# Side-chain swaps in a minibinder against a Roseobacter cerasinus protein

The target is the PEP-CTERM protein-sorting domain-containing protein from Roseobacter cerasinus.

Target sequence: MMNTKLLLTLGFLSAWTSAPVDAATVTLSFIERDVGVFGTVSGSVDTDDLIRGVPALATPGVTILPALGLINITGPSATSLDVYNGFGAGPSVPFGTPGTVVTATSNTGDSFAFSNPFGTVDIRLDQGYTSLNPIQAAFQFDGATLADLGLSVGTTNISFTGDNTLQIVASVEAVTPVPLPASVLMLLMGVGAIRAMGSARKA

Starting binder: MKLTDILEEQFEELLQQYGISEARKERLLKEFLASAKIIDEYAEKGGLSNDQLRFIADSATNQLEAKLKQ

A model of the two together, with the target as the first chain:
Amino acid sequence: MMNTKLLLTLGFLSAWTSAPVDAATVTLSFIERDVGVFGTVSGSVDTDDLIRGVPALATPGVTILPALGLINITGPSATSLDVYNGFGAGPSVPFGTPGTVVTATSNTGDSFAFSNPFGTVDIRLDQGYTSLNPIQAAFQFDGATLADLGLSVGTTNISFTGDNTLQIVASVEAVTPVPLPASVLMLLMGVGAIRAMGSARKA
Amino acid sequence: MKLTDILEEQFEELLQQYGISEARKERLLKEFLASAKIIDEYAEKGGLSNDQLRFIADSATNQLEAKLKQ
């Protein structure tokens, strides 16, 4: 009786403290605003089952080529990137169309690069990246729209080795309408009435 | 600069290391070079810098090597 109660208690504690690790998701979000497109990267990559490649030289900056399935987000301080390879659950080379704007105006934060044109995934992360560590970056395309980047509103999910998902989200920021105040409407109506009466006197 | 020229040179060196059949080499080259031609056409219309092309070439070579290690 006592051993059975103790065993159940330990089992519940172990299950609670040893919750299953969820599949890793890295989300690339694009939000169109009046003054440009603002991007963020958040999430993590589980690198345990990826094939480690030779480190690559870092070229700081952001290049997004949706028609080619290519993302290069390289932090401004990066000098070297760790390279990983995997395979997709299904090839999804493009995530949009050719854009007329391909290079971000500025960026901050971590590195995340992704390419899969041949069903083989190439992922690049900051040197020394530890599996499942948070990735956080921001970038912006001043004066651009989603269409300029070759993106459409919606969500694209790309699965790859290790139960990883790259989620690409594109949206337009909602604009709150500014109603015309009643006093401005009354003024416009009043000016119209005065002009009509003035024209009649002249006539 | 053309991505197809860069990849032909880099892939020749890489494929020699792995000792694959001529039929497999031809198939892999055909697949990668077809995509590279599309990228070259995009770049010729003023879409890509030389640094962007070098990033793509490095990524493609890395992807080819990953396929060869399977």

All structures and binding effects here are computed rather than measured, and may be mistaken.

## Step 1. F32I and Y42E

Binder F32 rests against target F118. Binder Y42 contacts target L65 and P98 and hydrogen-bonds to the backbone of G99. With both swaps, computed binding goes down sharply, and no reliable pose emerges. Burying a charged glutamate against leucine and proline is probably costly, but the loss of the ring at 32 may also contribute.

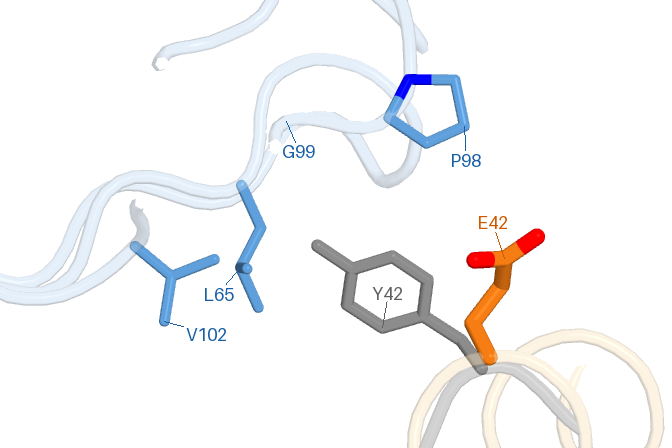
Y42E near target L65, P98 and G99, with the variant laid onto the earlier pose, the old side chain gray, the new one orange and target residues blue. Dashes in these pictures mark polar contacts in a single prediction; some don't hold up in repeat predictions, and the text doesn't count them.

## Step 2. F32L

This swap alters only F32, the second-helix residue beside target F118. The predicted effect is negative, and the binder's placement becomes uncertain. Leucine is hydrophobic too, so the size or flat face of the ring seems to matter.

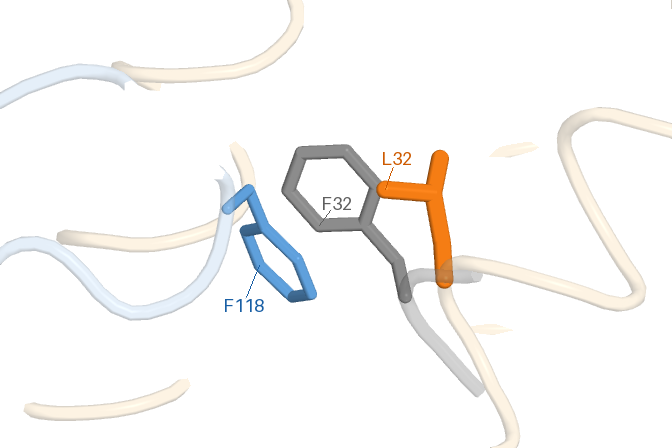
F32L beside target F118.

## Step 3. F55H

F55, in the binder's third helix, lies across target strand residues L70, N72, A113 and R124. Histidine here is computed to be unfavorable and yields no dependable pose. Its smaller, more polar ring probably covers this partly nonpolar surface less well.

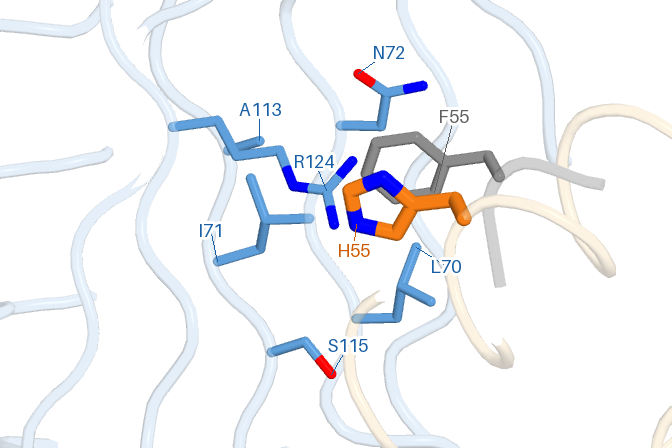
F55H with target L70, N72, A113 and R124.

## Step 4. S35P and F55L

Binder S35 touches target F118 from the second helix, while F55 covers the patch around target L70 and A113. Computed binding goes down, and the complex cannot be modelled with confidence. Proline may distort the helix and leucine may underfill the patch; this step cannot separate the two.

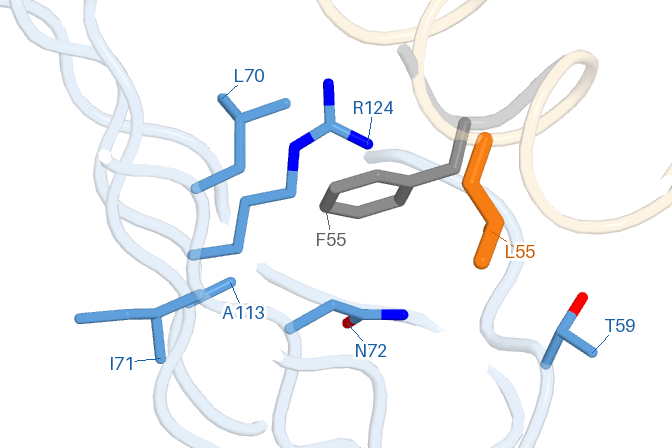
F55L with target L70, N72, A113 and R124.

## Step 5. S59F and Q63K

In the third helix, S59 hydrogen-bonds to target D122. Q63, a turn later, hydrogen-bonds to target S115 and lies against T120 and D122. The pair is computed to be unfavorable, with no trustworthy pose. Phenylalanine cannot make serine's bond and lysine cannot accept hydrogen bonds, so either could disrupt this polar cluster.

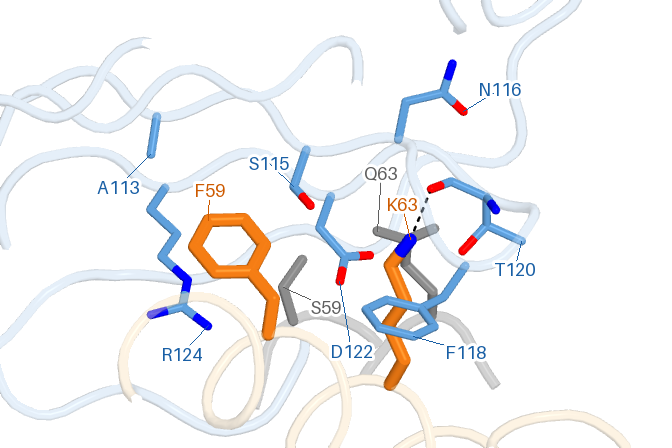
S59F and Q63K near target S115, T120 and D122.

## Step 6. D58Q

Binder D58 forms a salt bridge with target R124. Replacing it with glutamine has a negative predicted effect and leaves the pose unresolved. Glutamine is both longer and uncharged, and the result does not show which difference matters.

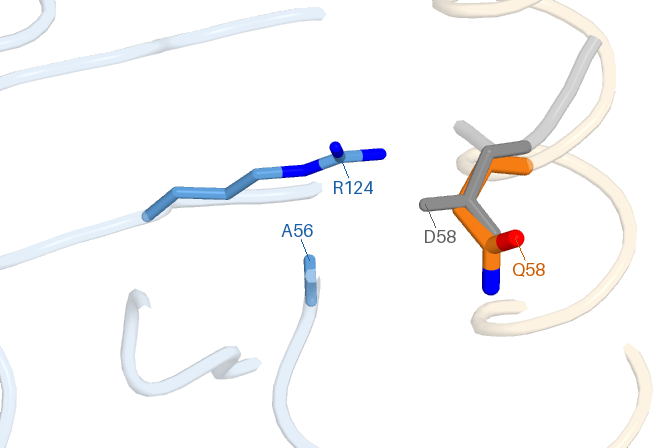
D58Q near target A56 and R124.

## Step 7. F55L

Leucine now replaces F55 with no other swap, at the site formed by target L70, N72, A113 and R124. Computed binding goes down steeply, and no convincing complex forms. Hydrophobicity alone appears insufficient, perhaps because a branched chain cannot match the ring's broad face. Why the drop exceeds that in step 4 is unexplained.

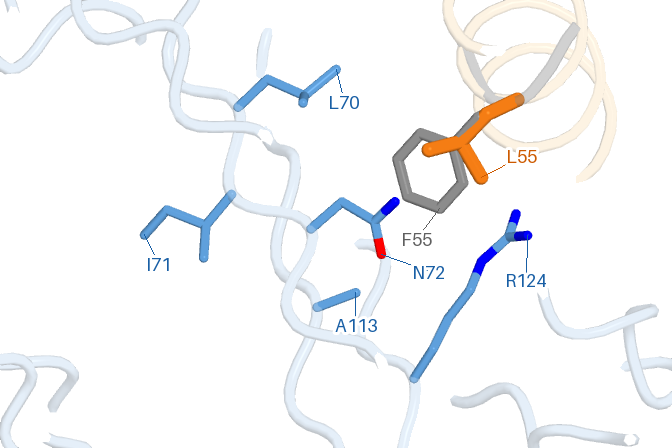
F55L with target L70, N72, A113 and R124, the variant laid onto the earlier pose.

## Step 8. F55N

Asparagine takes the place of the same binder ring, whose neighbors include the polar target residues N72 and R124. The swap is computed to be unfavorable, again without a reliable pose. Any hydrogen bonds a small amide could offer apparently fail to make up for uncovering target L70 and A113.

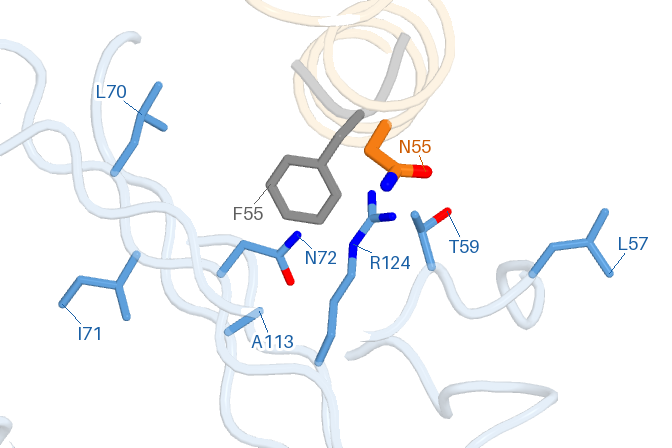
F55N with target L70, N72, A113 and R124.

## Step 9. F32L and L48Y

Binder F32 contacts target F118, and L48, in the loop before the third helix, contacts target L65. Together the swaps have a negative predicted effect, and the binding mode is uncertain. F32L alone behaves similarly in step 2, so tyrosine offers no evident rescue, and its own effect is unknown.

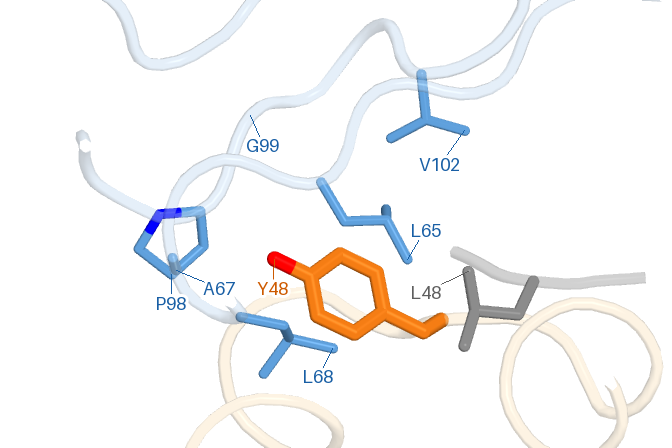
L48Y near target L65, A67, L68 and P98.

## Step 10. S35K and D58S

Binder S35 sits against target F118, and D58 pairs with target R124. Computed binding goes up, and this variant becomes the current lead in place of the starting design.

K35 lies along target P117 and F118 and hydrogen-bonds to the P117 backbone. S58 trades the salt bridge for a hydrogen bond to R124. Lysine's reach may secure the target loop, although neither swap is tested alone. The salt bridge is dispensable, at least in this pairing.

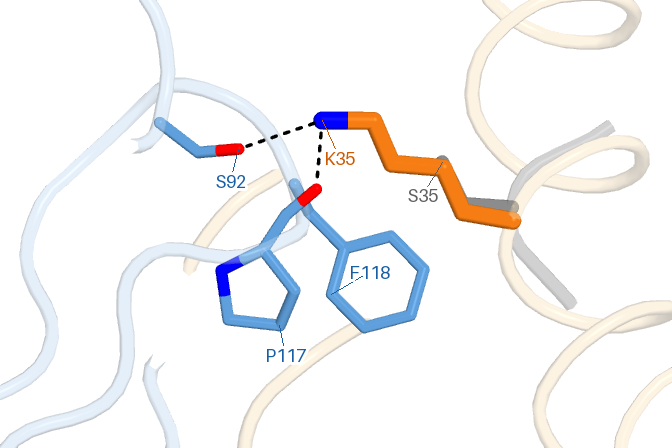
S35K beside target P117 and F118.

## Step 11. I56T and S58E

In the current lead, I56 contacts target L70 and S58 hydrogen-bonds to target R124. The predicted effect of these swaps is strongly negative, and no firm pose is found. Threonine may weaken the hydrophobic contact. Glutamate restores a negative charge but, like glutamine in step 6, may be too long for position 58.

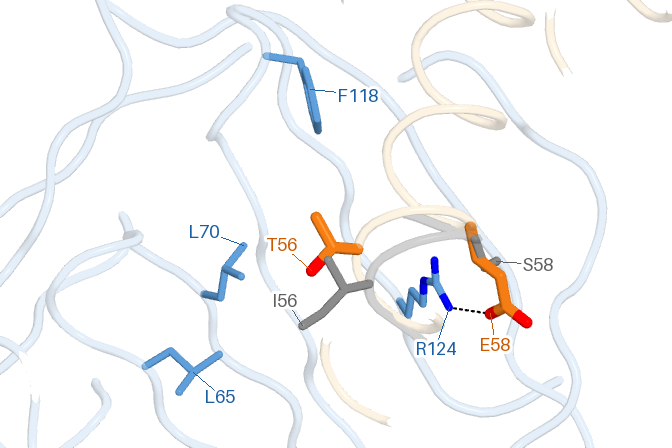
I56T and S58E near target L70, F118 and R124.

## Step 12. F55Q

Glutamine replaces binder F55 over target L70, N72, A113 and R124. Computed binding goes down relative to the current lead.

Q55 only grazes target L57 and R124. Binder K35 no longer rests on target P117, and binder Q52 loses its packing with target T63 and its hydrogen bond to T103. These wider losses suggest that the ring helps seat the whole binder.

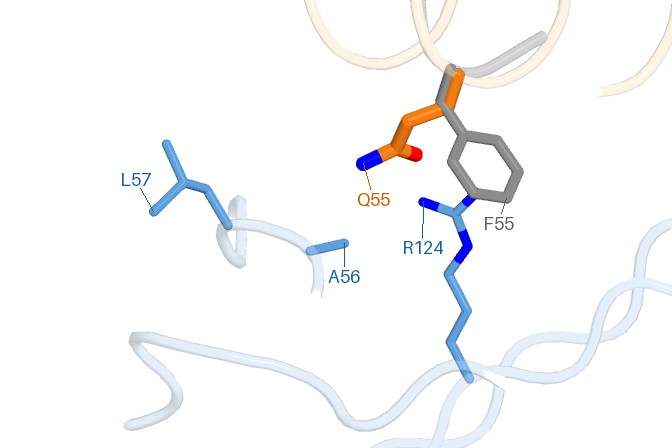
F55Q near target L57 and R124, with the old binder laid onto the new pose.

## Step 13. Q17K and S59F

Q17, in the binder's first helix, has no lasting contact with the target. S59 hydrogen-bonds to target S115 and D122 and sits against the latter. This combination is computed to be unfavorable.

K17 also stays clear of the target. F59 touches target L70, S115, D122 and R124 but loses serine's hydrogen bonds. Contacts from binder Q52 to target T63 and from F55 to R124 disappear, as does the bond from N62 to N85. The ring probably crowds a polar site, though Q17K cannot be excluded as a cause.

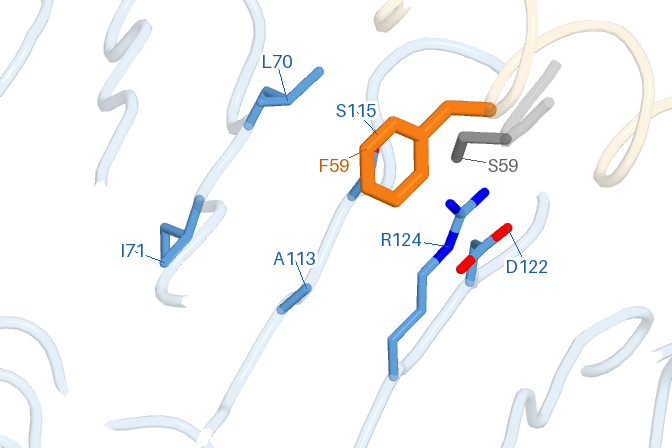
S59F with target L70, S115, D122 and R124.

## Step 14. A66F

A66, near the end of the third helix, touches target N85 and T120. Phenylalanine here is computed to be highly favorable, and the variant becomes the current lead.

F66 keeps those neighbors and also reaches target I51, G86 and F87. Binder I56 gains contact with target F118, and Q63 rearranges its hydrogen bonds with T120. Binder F55 loses contact with target R124, and Q63 gives up a bond to S115. The ring likely fills a partly hydrophobic space that alanine leaves open.

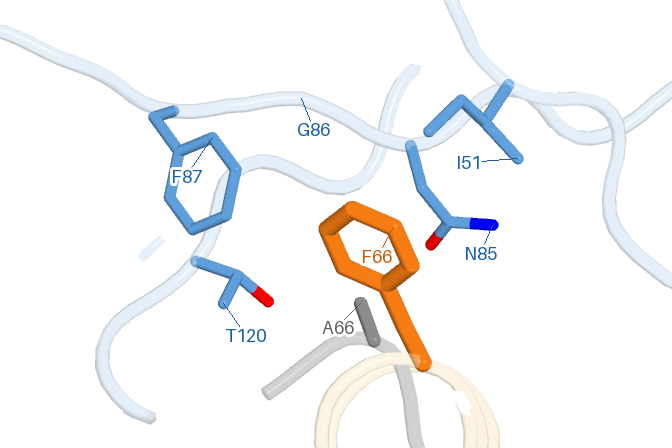
A66F with target I51, N85, G86, F87 and T120.

## Step 15. G46N and Q63I

G46, in the second helix, makes no consistent target contact. Q63 hydrogen-bonds to the backbone of target S115, F118 and T120 and to the T120 side chain, and lies against F118 and D122. With these swaps, computed binding goes down markedly.

N46 merely brushes target G99, while I63 touches T120 and D122 without hydrogen bonds. Binder L7 and I56 lose target F118, and F66 loses G86. Losing the amide that holds the target loop is a plausible cause, but replacing glycine could also strain the end of the second helix.

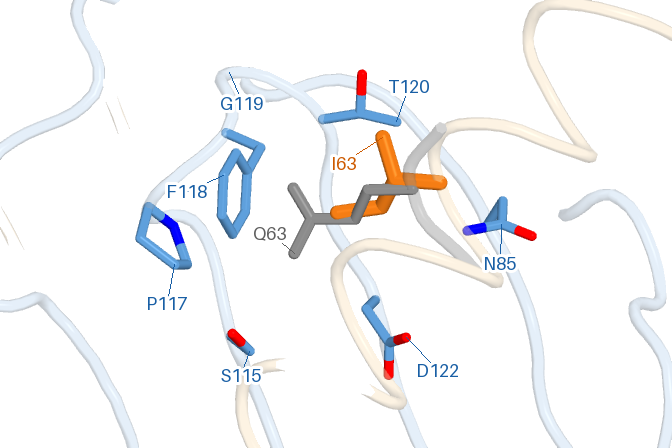
Q63I with target S115, F118, T120 and D122.

## Step 16. F11A and S59F

F11, in the first helix, has no persistent target contact, while S59 hydrogen-bonds to target S115 and D122. The predicted effect is large and negative.

A11 remains away from the target, and F59 spreads over target L70, A113, F114, S115, D122 and R124 without hydrogen bonding. Binder I38 gains target L68, and Y42 gains contact with G99 and a bond to the A67 backbone. However, binder L7 and I39 lose target F118, and L48 loses L65. The ring may shift the binder, and F11A may loosen its fold. The added contacts evidently do not compensate.

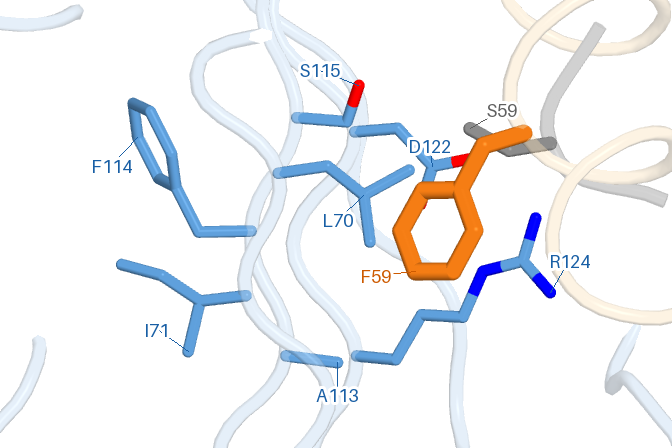
S59F with target L70, A113, S115, D122 and R124.

## The final design and what the target prefers

The best design comes from step 14 and carries S35K, D58S and A66F. Its computed binding is far above that of the start, and its interface is modelled with confidence.

Final binder: MKLTDILEEQFEELLQQYGISEARKERLLKEFLAKAKIIDEYAEKGGLSNDQLRFIASSATNQLEFKLKQ

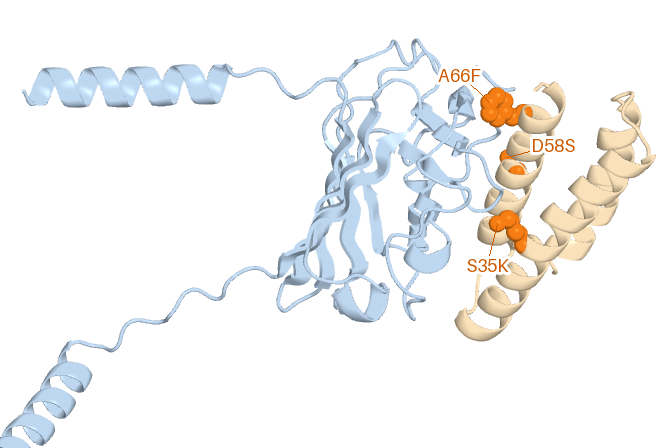
The final complex, with the target pale blue, the binder pale orange and the side chains that differ from the start as orange spheres.

The predictions favor phenylalanine at three binder positions: 66 beside target I51 and F87, 55 over target L70 and A113, and 32 against target F118. Each is supported by single swaps. Binder L7, K35, I39, I56 and A60 also surround target F118, while Y42 and L48 cover target L65, although their individual contributions are not isolated.

Among these nonpolar contacts, the predictions favor hydrogen-bonding side chains: a small serine at 59 for target S115 and D122, and glutamine at 63 for the target loop around F118 and T120. Binder Q52 bonds to target T63 and T103, and N62 to N85 and D122, but neither is varied. Lysine at 35 and serine at 58 are favored as a pair.

The predictions argue most clearly against smaller or polar residues at 55, leucine at 32 and glutamine at 58. A bulky ring at 59 is unfavorable in every combination tried. Glutamate at 42 or 58, proline at 35, threonine at 56, and lysine or isoleucine at 63 also warrant caution, though each is seen only alongside another swap.